The target is an SRPBCC domain-containing protein from a Chloroflexia bacterium. Its binding site spans a helical region rich in tryptophan and glycine, a neighbouring set of strands, and loops that carry several arginines.

Target sequence: MIQTLTAEPGLSDEAIRKGSGKTWTEWVEILDVWGAAEKPHKDIAQYVCDLGVDGWWAQGVTVGYERIKGLRVHGQRRNGHFEGSASKTFAVPVERLFTAWTVEAERDRWLEPGTLTMGTAQGHRSARFDVAEEGGILALWFTDKGPGKSSVALQRDKLPSKVAADAFRENWKAHLTNLARHLRKATGTRGD

The starting design was a three-helix minibinder of 64 residues: NQFKKDLKVLLQDRADLVQDEDPELAEELKRLRAEVEERDEEYLKRAQKKISKKFNPVFARWLQ

A model of the two together, with the target as the first chain:
């Protein structure tokens, strides 16, 4: 098995240099000499802190190093972790957008009944749903964008593959298009 | 925009670390990540500074 795979760190050189004082090339050299590839995340992060980097940026150095070395993909505490995400802006106030998700009878008008079961919701800001078919949590964040304008961002963690994440994105783009259609109809006929 | 791309990575990586130790802070980090595309850079810089001050003591405890 070939272990020295190089991958992208996730953060640009500009960001890591400004925050930590060193580029990725410099960090990889330092950490490789010390033997970081054989160490758990905690030990790497502590070593970076010992070199004078604050915690915020020490975490950044450690995660980026693990990505470059291929270590994070192979068994960090989020094994097999892929994320699916989608977002859309709507021509309605955030309160109206929130209601379209959290009131089951309204949600059923644009999303097949039973697709989601509401778990929690917090004051026009966020909601969590259980995903019926495959389990897991769909997380939502709502943003007020000014008069008559709002957006929602969706995230589904712990998907088993990139294929599943891509499918999530495509399916939810279609659902969000249906939501936009629903909201346009309801705006003109909100009086029912 | 490279600043916003970097910021989203920063926020998710920290949220992942603190998820078990401080779920409330992890939620704040994820919330800010969801706002990145909707907010201007000045707002985001202030928010990052504020949340990093909350993160650092949690991180220090996590290392212990």
């Amino acid at each position: 098995m070939i272990q020295t795979l190089t991958a992208e760190p996730g953060l640009s050189d500009e960001a890591i240099r400004k925050g930590s004082g060193k580029t990725w090339t410099e960090w990889v050299e330092i950490l490789d000499v010390w033997g970081a590839a054989e160490k758990p995340h905690k030990d790497i992060a502590q070593y970076v802190c010992d070199l004078g980097v604050d915690g915020w940026w020490a975490q950044g150095v450690t995660v980026g190093y693990e990505r470059i070395k291929g270590l994070r993909v192979h068994g960090q505490r989020r094994n097999g972790h892929f994320e699916g995400s989608a977002s859309k802006t709507f021509a309605v106030p955030v309160e109206r957008l929130f209601t379209a998700w959290t009131v089951e009878a309204e949600r059923d008008r644009w999303l097949e009944p039973g697709t989601l079961t509401m778990g929690t919701a917090q004051g026009h800001r966020s909601a969590r749903f259980d995903v019926a078919e495959e389990g897991g949590i769909l997380a939502l964040w709502f943003t007020d964008k000014g008069p008559g304008k709002s957006s929602v961002a969706l995230q589904r963690d712990k998907l088993p593959s990139k294929v599943a994440a891509d499918a999530f994105r495509e399916n939810w783009k279609a659902h969000l298009t249906n939501l936009a259609r629903h909201l346009r109809k309801a705006t003109g006929t909100r009086g029912d | 925009n490279q600043f916003k791309k970097d910021l989203k990575v920063l926020l998710q990586d920290r949220a992942d670390l603190v998820q078990d130790e401080d779920p409330e802070l992890a939620e704040e980090l994820k919330r800010l990540r969801a706002e990145v595309e909707e907010r201007d850079e000045e707002y985001l810089k202030r928010a990052q500074k504020k949340i990093s001050k909350k993160f650092n003591p949690v991180f220090a405890r996590w290392l212990q």

Every structure and binding effect described here was computed, not measured. Each mutant was made from the running best, initially the starting design, and compared with it.

## Mutant 1: L10Q, Q12E, L17F

In predicted binding, L10Q, Q12E and L17F made the binder superior to the starting design. All lay in helix 1. Q10 kept leucine's packing against target L11 and W57, and its polar side chain also hydrogen-bonded to target W56. E12 and F17 gained backbone hydrogen bonds with target R77 and R78, respectively. These bonds plausibly helped, though no swap could be credited alone. All three were carried forward.

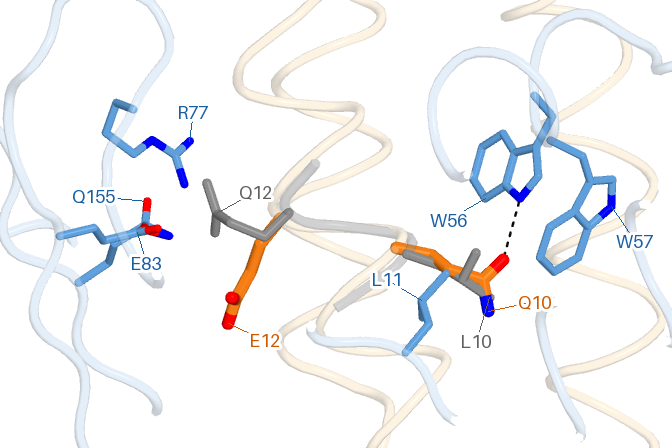
L10Q and Q12E, with old side chains gray, new ones orange, and target residues including L11, W56, W57 and R77 blue. Only one of the repeated predictions is pictured each time, with dashes for its possible hydrogen bonds; some don't hold up in repeat predictions, and the text doesn't count them.

## Mutant 2: F17W, E38N

Predicted affinity for the F17W and E38N mutant stayed about the same. The larger W17 added packing against target H41 and R78. In helix 2, neutral N38 replaced a salt bridge to target K145 with a hydrogen bond. Either the effects cancelled or neither mattered much, and the running best stood.

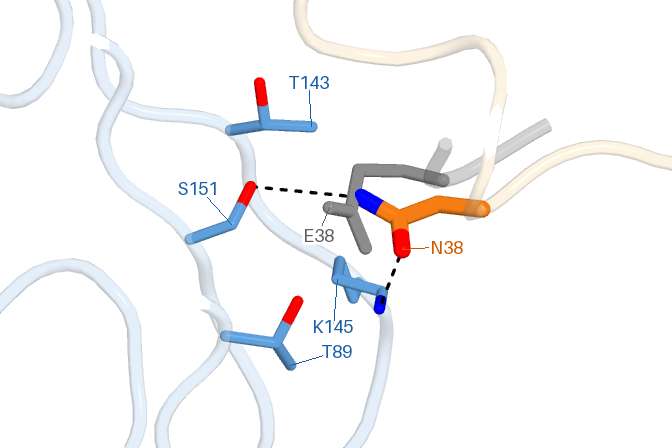
E38N beside target T89, T143, K145 and S151.

## Mutant 3: Q2S, S52K

With Q2S and S52K in place, modelled binding stayed roughly level. The short S2 lost its packing against target S12, while K52 in helix 3 lay against target W56 as serine had. Both positions seemed tolerant, but neither swap was kept.

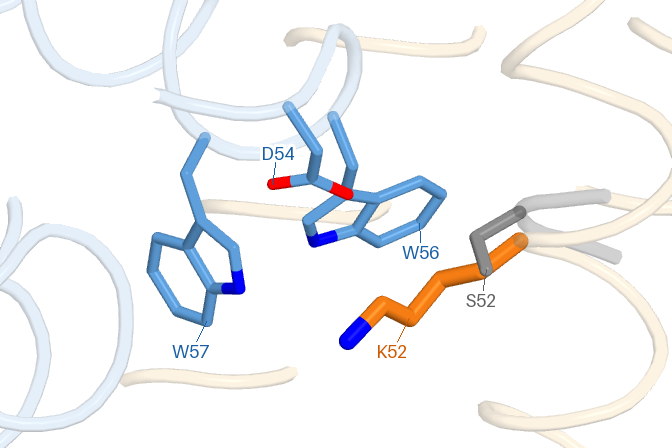
S52K beside target D54, W56 and W57.

## Mutant 4: A15D, D16N, K30E

The A15D, D16N and K30E mutant was predicted to engage the target far less strongly than the running best, and was dropped. It could not be placed reliably, so only the old contacts offered clues. Binder A15 had grazed target R77, D16 had formed a salt bridge with that arginine, and K30 had rested on target W141. Losing the bridge, or putting a carboxylate against an aromatic ring, may have been costly.

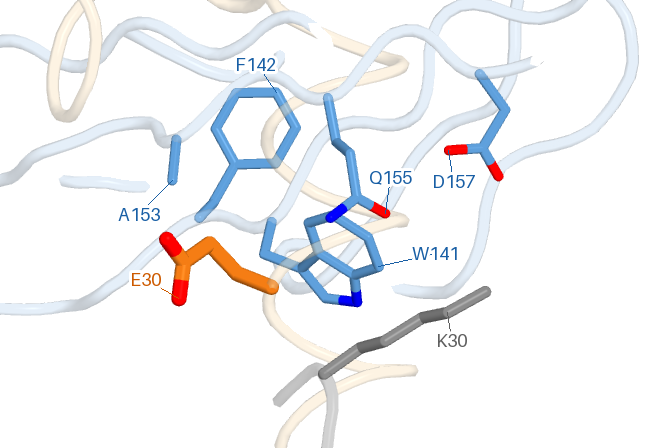
K30E laid onto the earlier design's pose, near target W141, Q155 and D157.

## Mutant 5: F17Y, F55V

F17Y and F55V left the binder inferior to the running best in computed binding, and were discarded. Y17 gained hydrogen bonds to target H41 and R72. In helix 3, however, F55 had covered target G55, W56 and Q59, whereas valine reached only W56. Glycine leaves backbone exposed for a flat ring to lie on, so the lost coverage may have outweighed the new bonds.

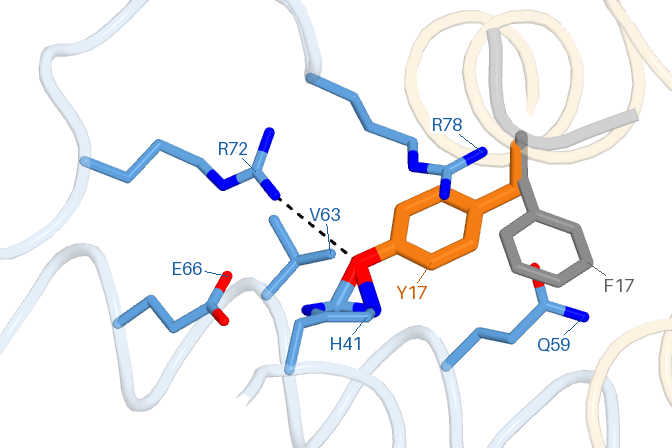
F17Y among target H41, Q59, R72 and R78.

## Mutant 6: L29A, L63E

Predicted affinity for the L29A and L63E mutant went down sharply, and no trustworthy pose emerged. Binder L29, in helix 2, had packed against target W56, and L63, near the end of helix 3, against target Q46. Shrinking one leucine and replacing the other with a charge presumably removed useful nonpolar surface. Neither swap was kept.

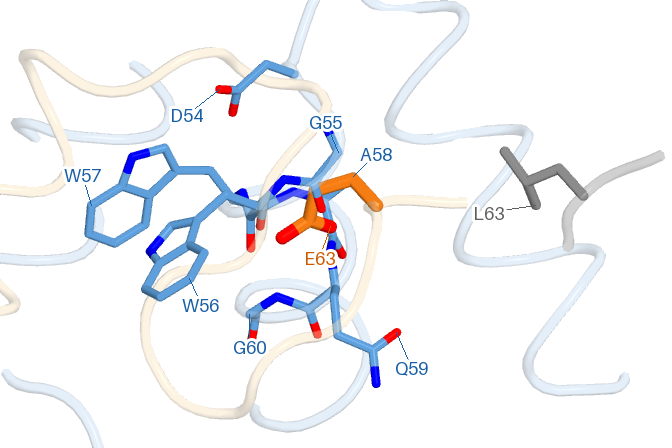
L63E laid onto the earlier design's pose, with target residues D54 through G60.

## Mutant 7: F17Q, R33L, L63W

With F17Q, R33L and L63W in place, predicted binding fell. Q17 hydrogen-bonded to target Q59, position 33 remained marginal, and W63 lay against target H41, K42 and A45 instead of Q46. Elsewhere, binder D13 lost its salt bridge to target R67, and N56 its hydrogen bond to target D54. Accommodating the new side chains may have disturbed the wider fit, and the mutant was set aside.

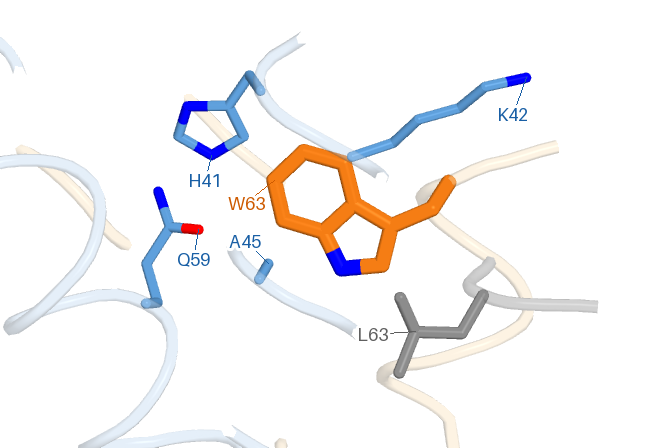
L63W near target H41, K42, A45 and Q59, with the old binder laid onto the new pose.

## Mutant 8: L11A, E27D, F55L

The L11A, E27D and F55L mutant engaged the target far less strongly in the model, and was rejected. Binder position 11 lost a faint contact with target W56. The shorter D27 kept the salt bridge to target R128 but lost the hydrogen bond to target W141. L55, like valine before it, reached only target W56, again suggesting that the ring mattered. Binder Q2 and D6 also let go of target S12, so the damage may have been shared.

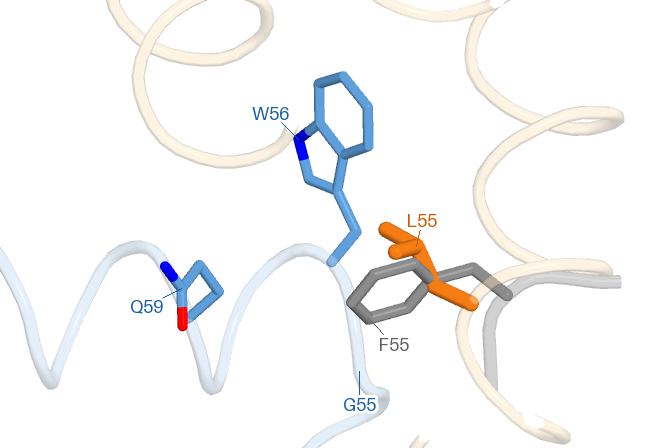
F55L beside target G55, W56 and Q59.

## Mutant 9: F17L, E27Q

F17L and E27Q put the binder about on par with the running best in expected binding. L17 preserved the packing against target Q59 and the backbone hydrogen bond with target R78, so a ring seemed unnecessary there. Q27 lost the salt bridge to target R128 but still touched W141, and a new bridge from binder D20 to target R78 may have compensated. The running best was unchanged.

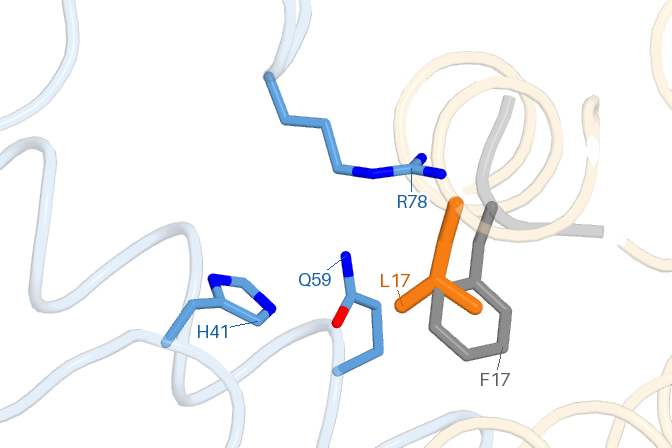
F17L beside target H41, Q59 and R78.

## Mutant 10: E38Q, N56Y

Computed affinity for the E38Q and N56Y mutant hardly moved, so it was not adopted. Q38 gave up the salt bridge to target K145, a further hint that this pairing was dispensable. In helix 3, Y56 retained a hydrogen bond to target D54 and traded the bond to target W56's backbone for packing against both residues.

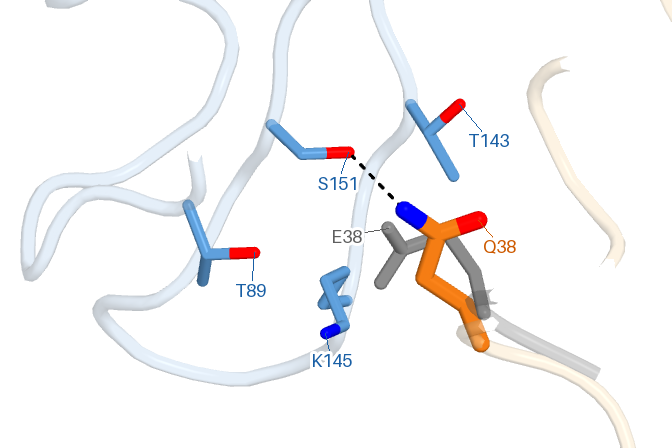
E38Q beside target T89, T143, K145 and S151.

## Mutant 11: Q2K, E12K

With Q2K and E12K in place, predicted binding held about level. K2 lay against target S12 as glutamine had. K12 lost the backbone hydrogen bond with target R77, and binder D16 lost packing against target R77 and R78, along with its hydrogen bond to the latter. This loop apparently tolerated some loosening. Neither swap was retained.

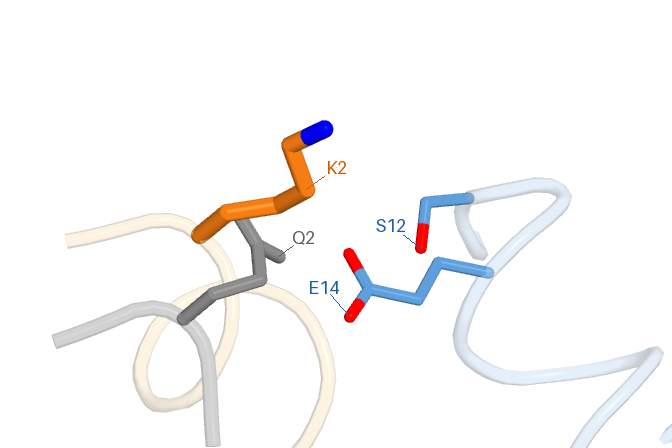
Q2K beside target S12 and E14.

## Mutant 12: E21K, D40P

The E21K and D40P mutant was predicted to engage the target about as strongly as the running best, which remained in place. In helix 1, K21 turned a salt bridge with target R78 into a meeting of positive charges, while P40 sat in a loop without lasting target contact. The contacts did not explain why the reversal was tolerated.

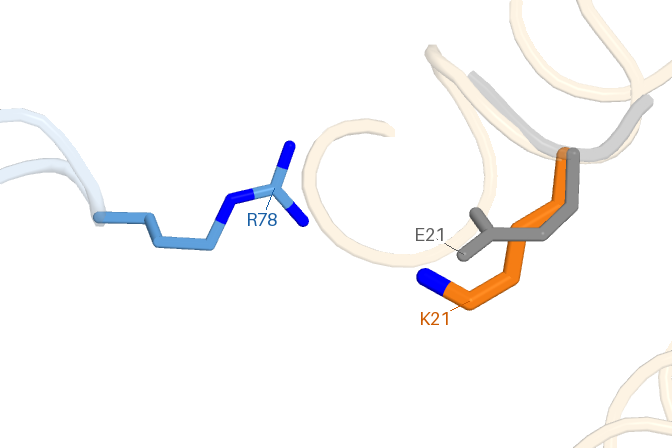
E21K beside target R78.

## Mutant 13: L29M, F55H

L29M and F55H made the binder far inferior to the running best in predicted binding, and were abandoned. No dependable pose was found. Both original residues had packed against target W56, so altering them together may have spoiled its nonpolar surroundings. Histidine is aromatic, but smaller and more polar than phenylalanine.

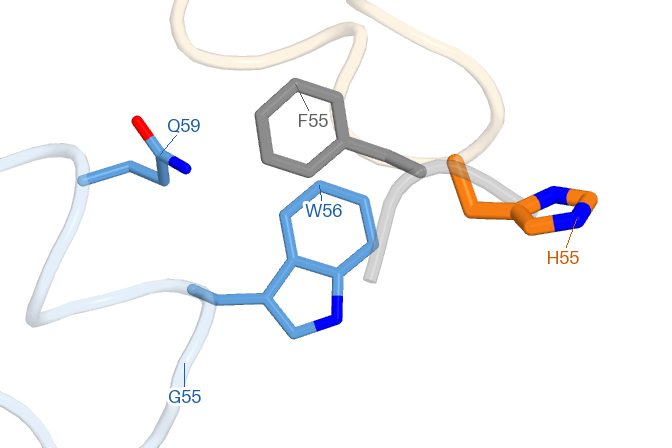
F55H with target G55, W56 and Q59.

## Mutant 14: P23E, E38S

Predicted affinity for the P23E and E38S mutant went up, and it became the running best. Neither residue at position 23 made sustained contact with the target. S38 still touched target K145 but lost the salt bridge, the packing against target T143 and the hydrogen bond to target S151. Binder D13 exchanged its bridge to target R67 for a hydrogen bond to target Q59. These contacts did not explain the gain, though replacing proline might have altered how helix 2 sat.

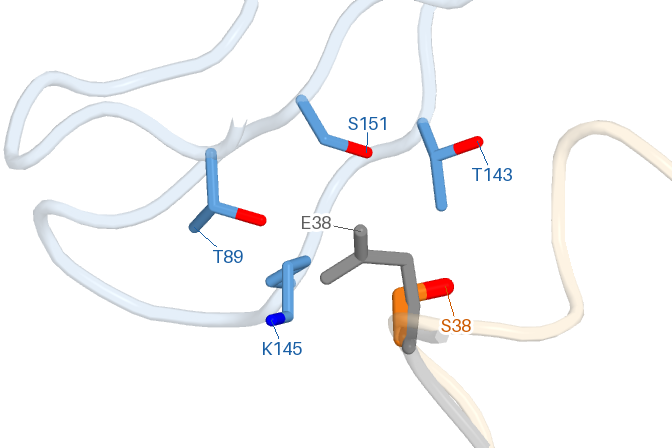
E38S beside target T89, T143, K145 and S151.

## Mutant 15: F3Y, A34G, Q48M

With F3Y, A34G and Q48M in place, modelled binding stayed near that of the new running best. Position 3 remained off the interface. G34, lacking alanine's methyl group, lost its packing against target W141, while M48 in helix 3 settled against target W56. Loss and gain may have balanced, and nothing was carried forward.

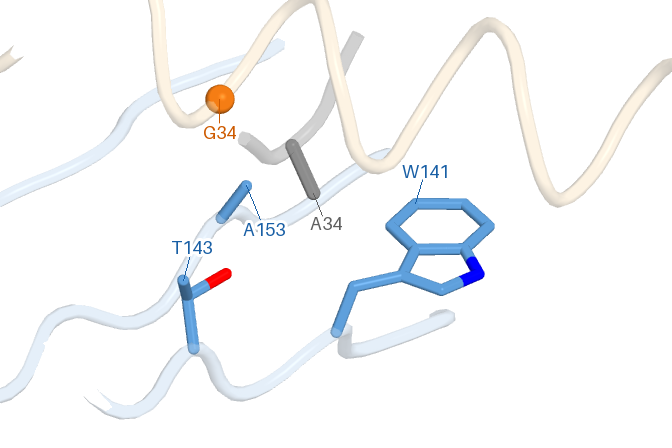
A34G beside target W141, T143 and A153.

## Mutant 16: D16Y, F59L, W62N

The D16Y, F59L and W62N mutant was computed to engage the target far less strongly than the running best, and was dropped. Y16 gave up the bonds to target R77 and R78 and lay against E83. Binder F59 had covered target A45, C49, G55 and Q59, and W62 had covered target H41 and K42. Neither smaller replacement held any stable contact, suggesting that the end of helix 3 had lost its anchors.

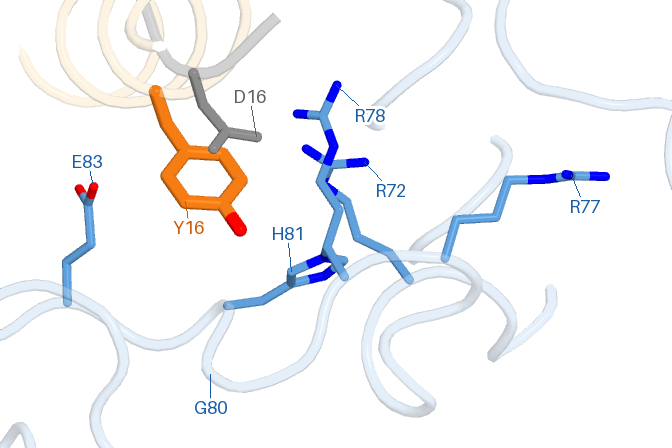
D16Y among target R72, R77, R78 and E83.

## Mutant 17: L29M, Q48H, F59L

In predicted binding, L29M, Q48H and F59L made the binder inferior to the running best, and none was kept. H48 gained a hydrogen bond to target W56, but M29 lost touch with that tryptophan, and L59 reached only target G55. Reduced packing was the likely cause. Because a pose survived here with L29M, F55H probably contributed to the larger drop in mutant 13.

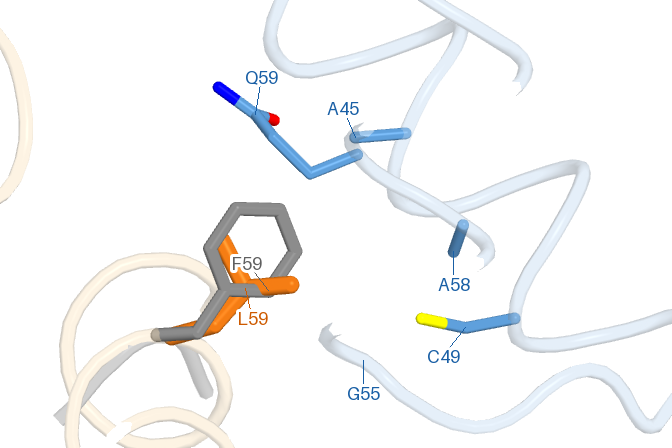
F59L among target A45, C49, G55, A58 and Q59.

## What the predictions favored

The overall best was mutant 14, which carried L10Q, Q12E, L17F, P23E and E38S and was predicted to bind better than the start, with a confidently modelled interface.

Final sequence: NQFKKDLKVQLEDRADFVQDEDEELAEELKRLRAEVESRDEEYLKRAQKKISKKFNPVFARWLQ

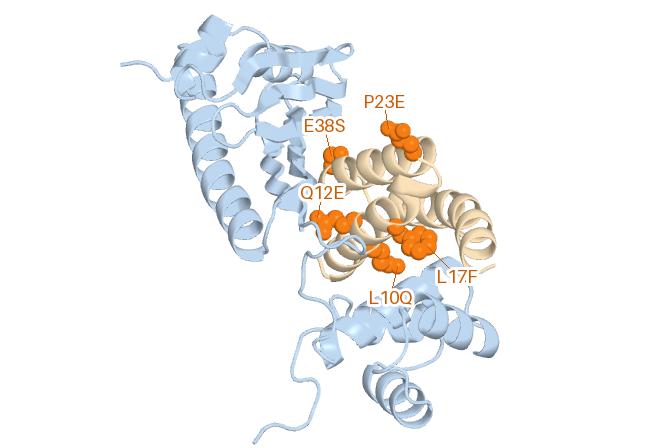
The final complex, with the target pale blue, the binder pale orange, and side chains that differ from the start as orange spheres.

Since swaps always came in groups, the preferences of single positions remained inferences. Above all, the predictions favored close packing around target G55, W56 and Q59. Binder L29, F55 and F59 supplied the nonpolar surface, while Q10, R14 and N56 added hydrogen bonds. Further out, they favored a large aromatic at binder position 62 against target H41 and K42, leucine at 63, and an acid at 16 facing target R77. In helix 2, binder E27 and K30 lay against target W141.

Binder positions 2, 52 and 56 accepted other side chains, position 17 accepted leucine, phenylalanine or tryptophan, and position 38 needed no charge. The changes to avoid were smaller or more polar residues at binder positions 55, 59 and 62, replacement of the leucines at 29 and 63, and loss of the acid at 16. Every mutant with such a change had weaker predicted binding, even when it gained hydrogen bonds elsewhere.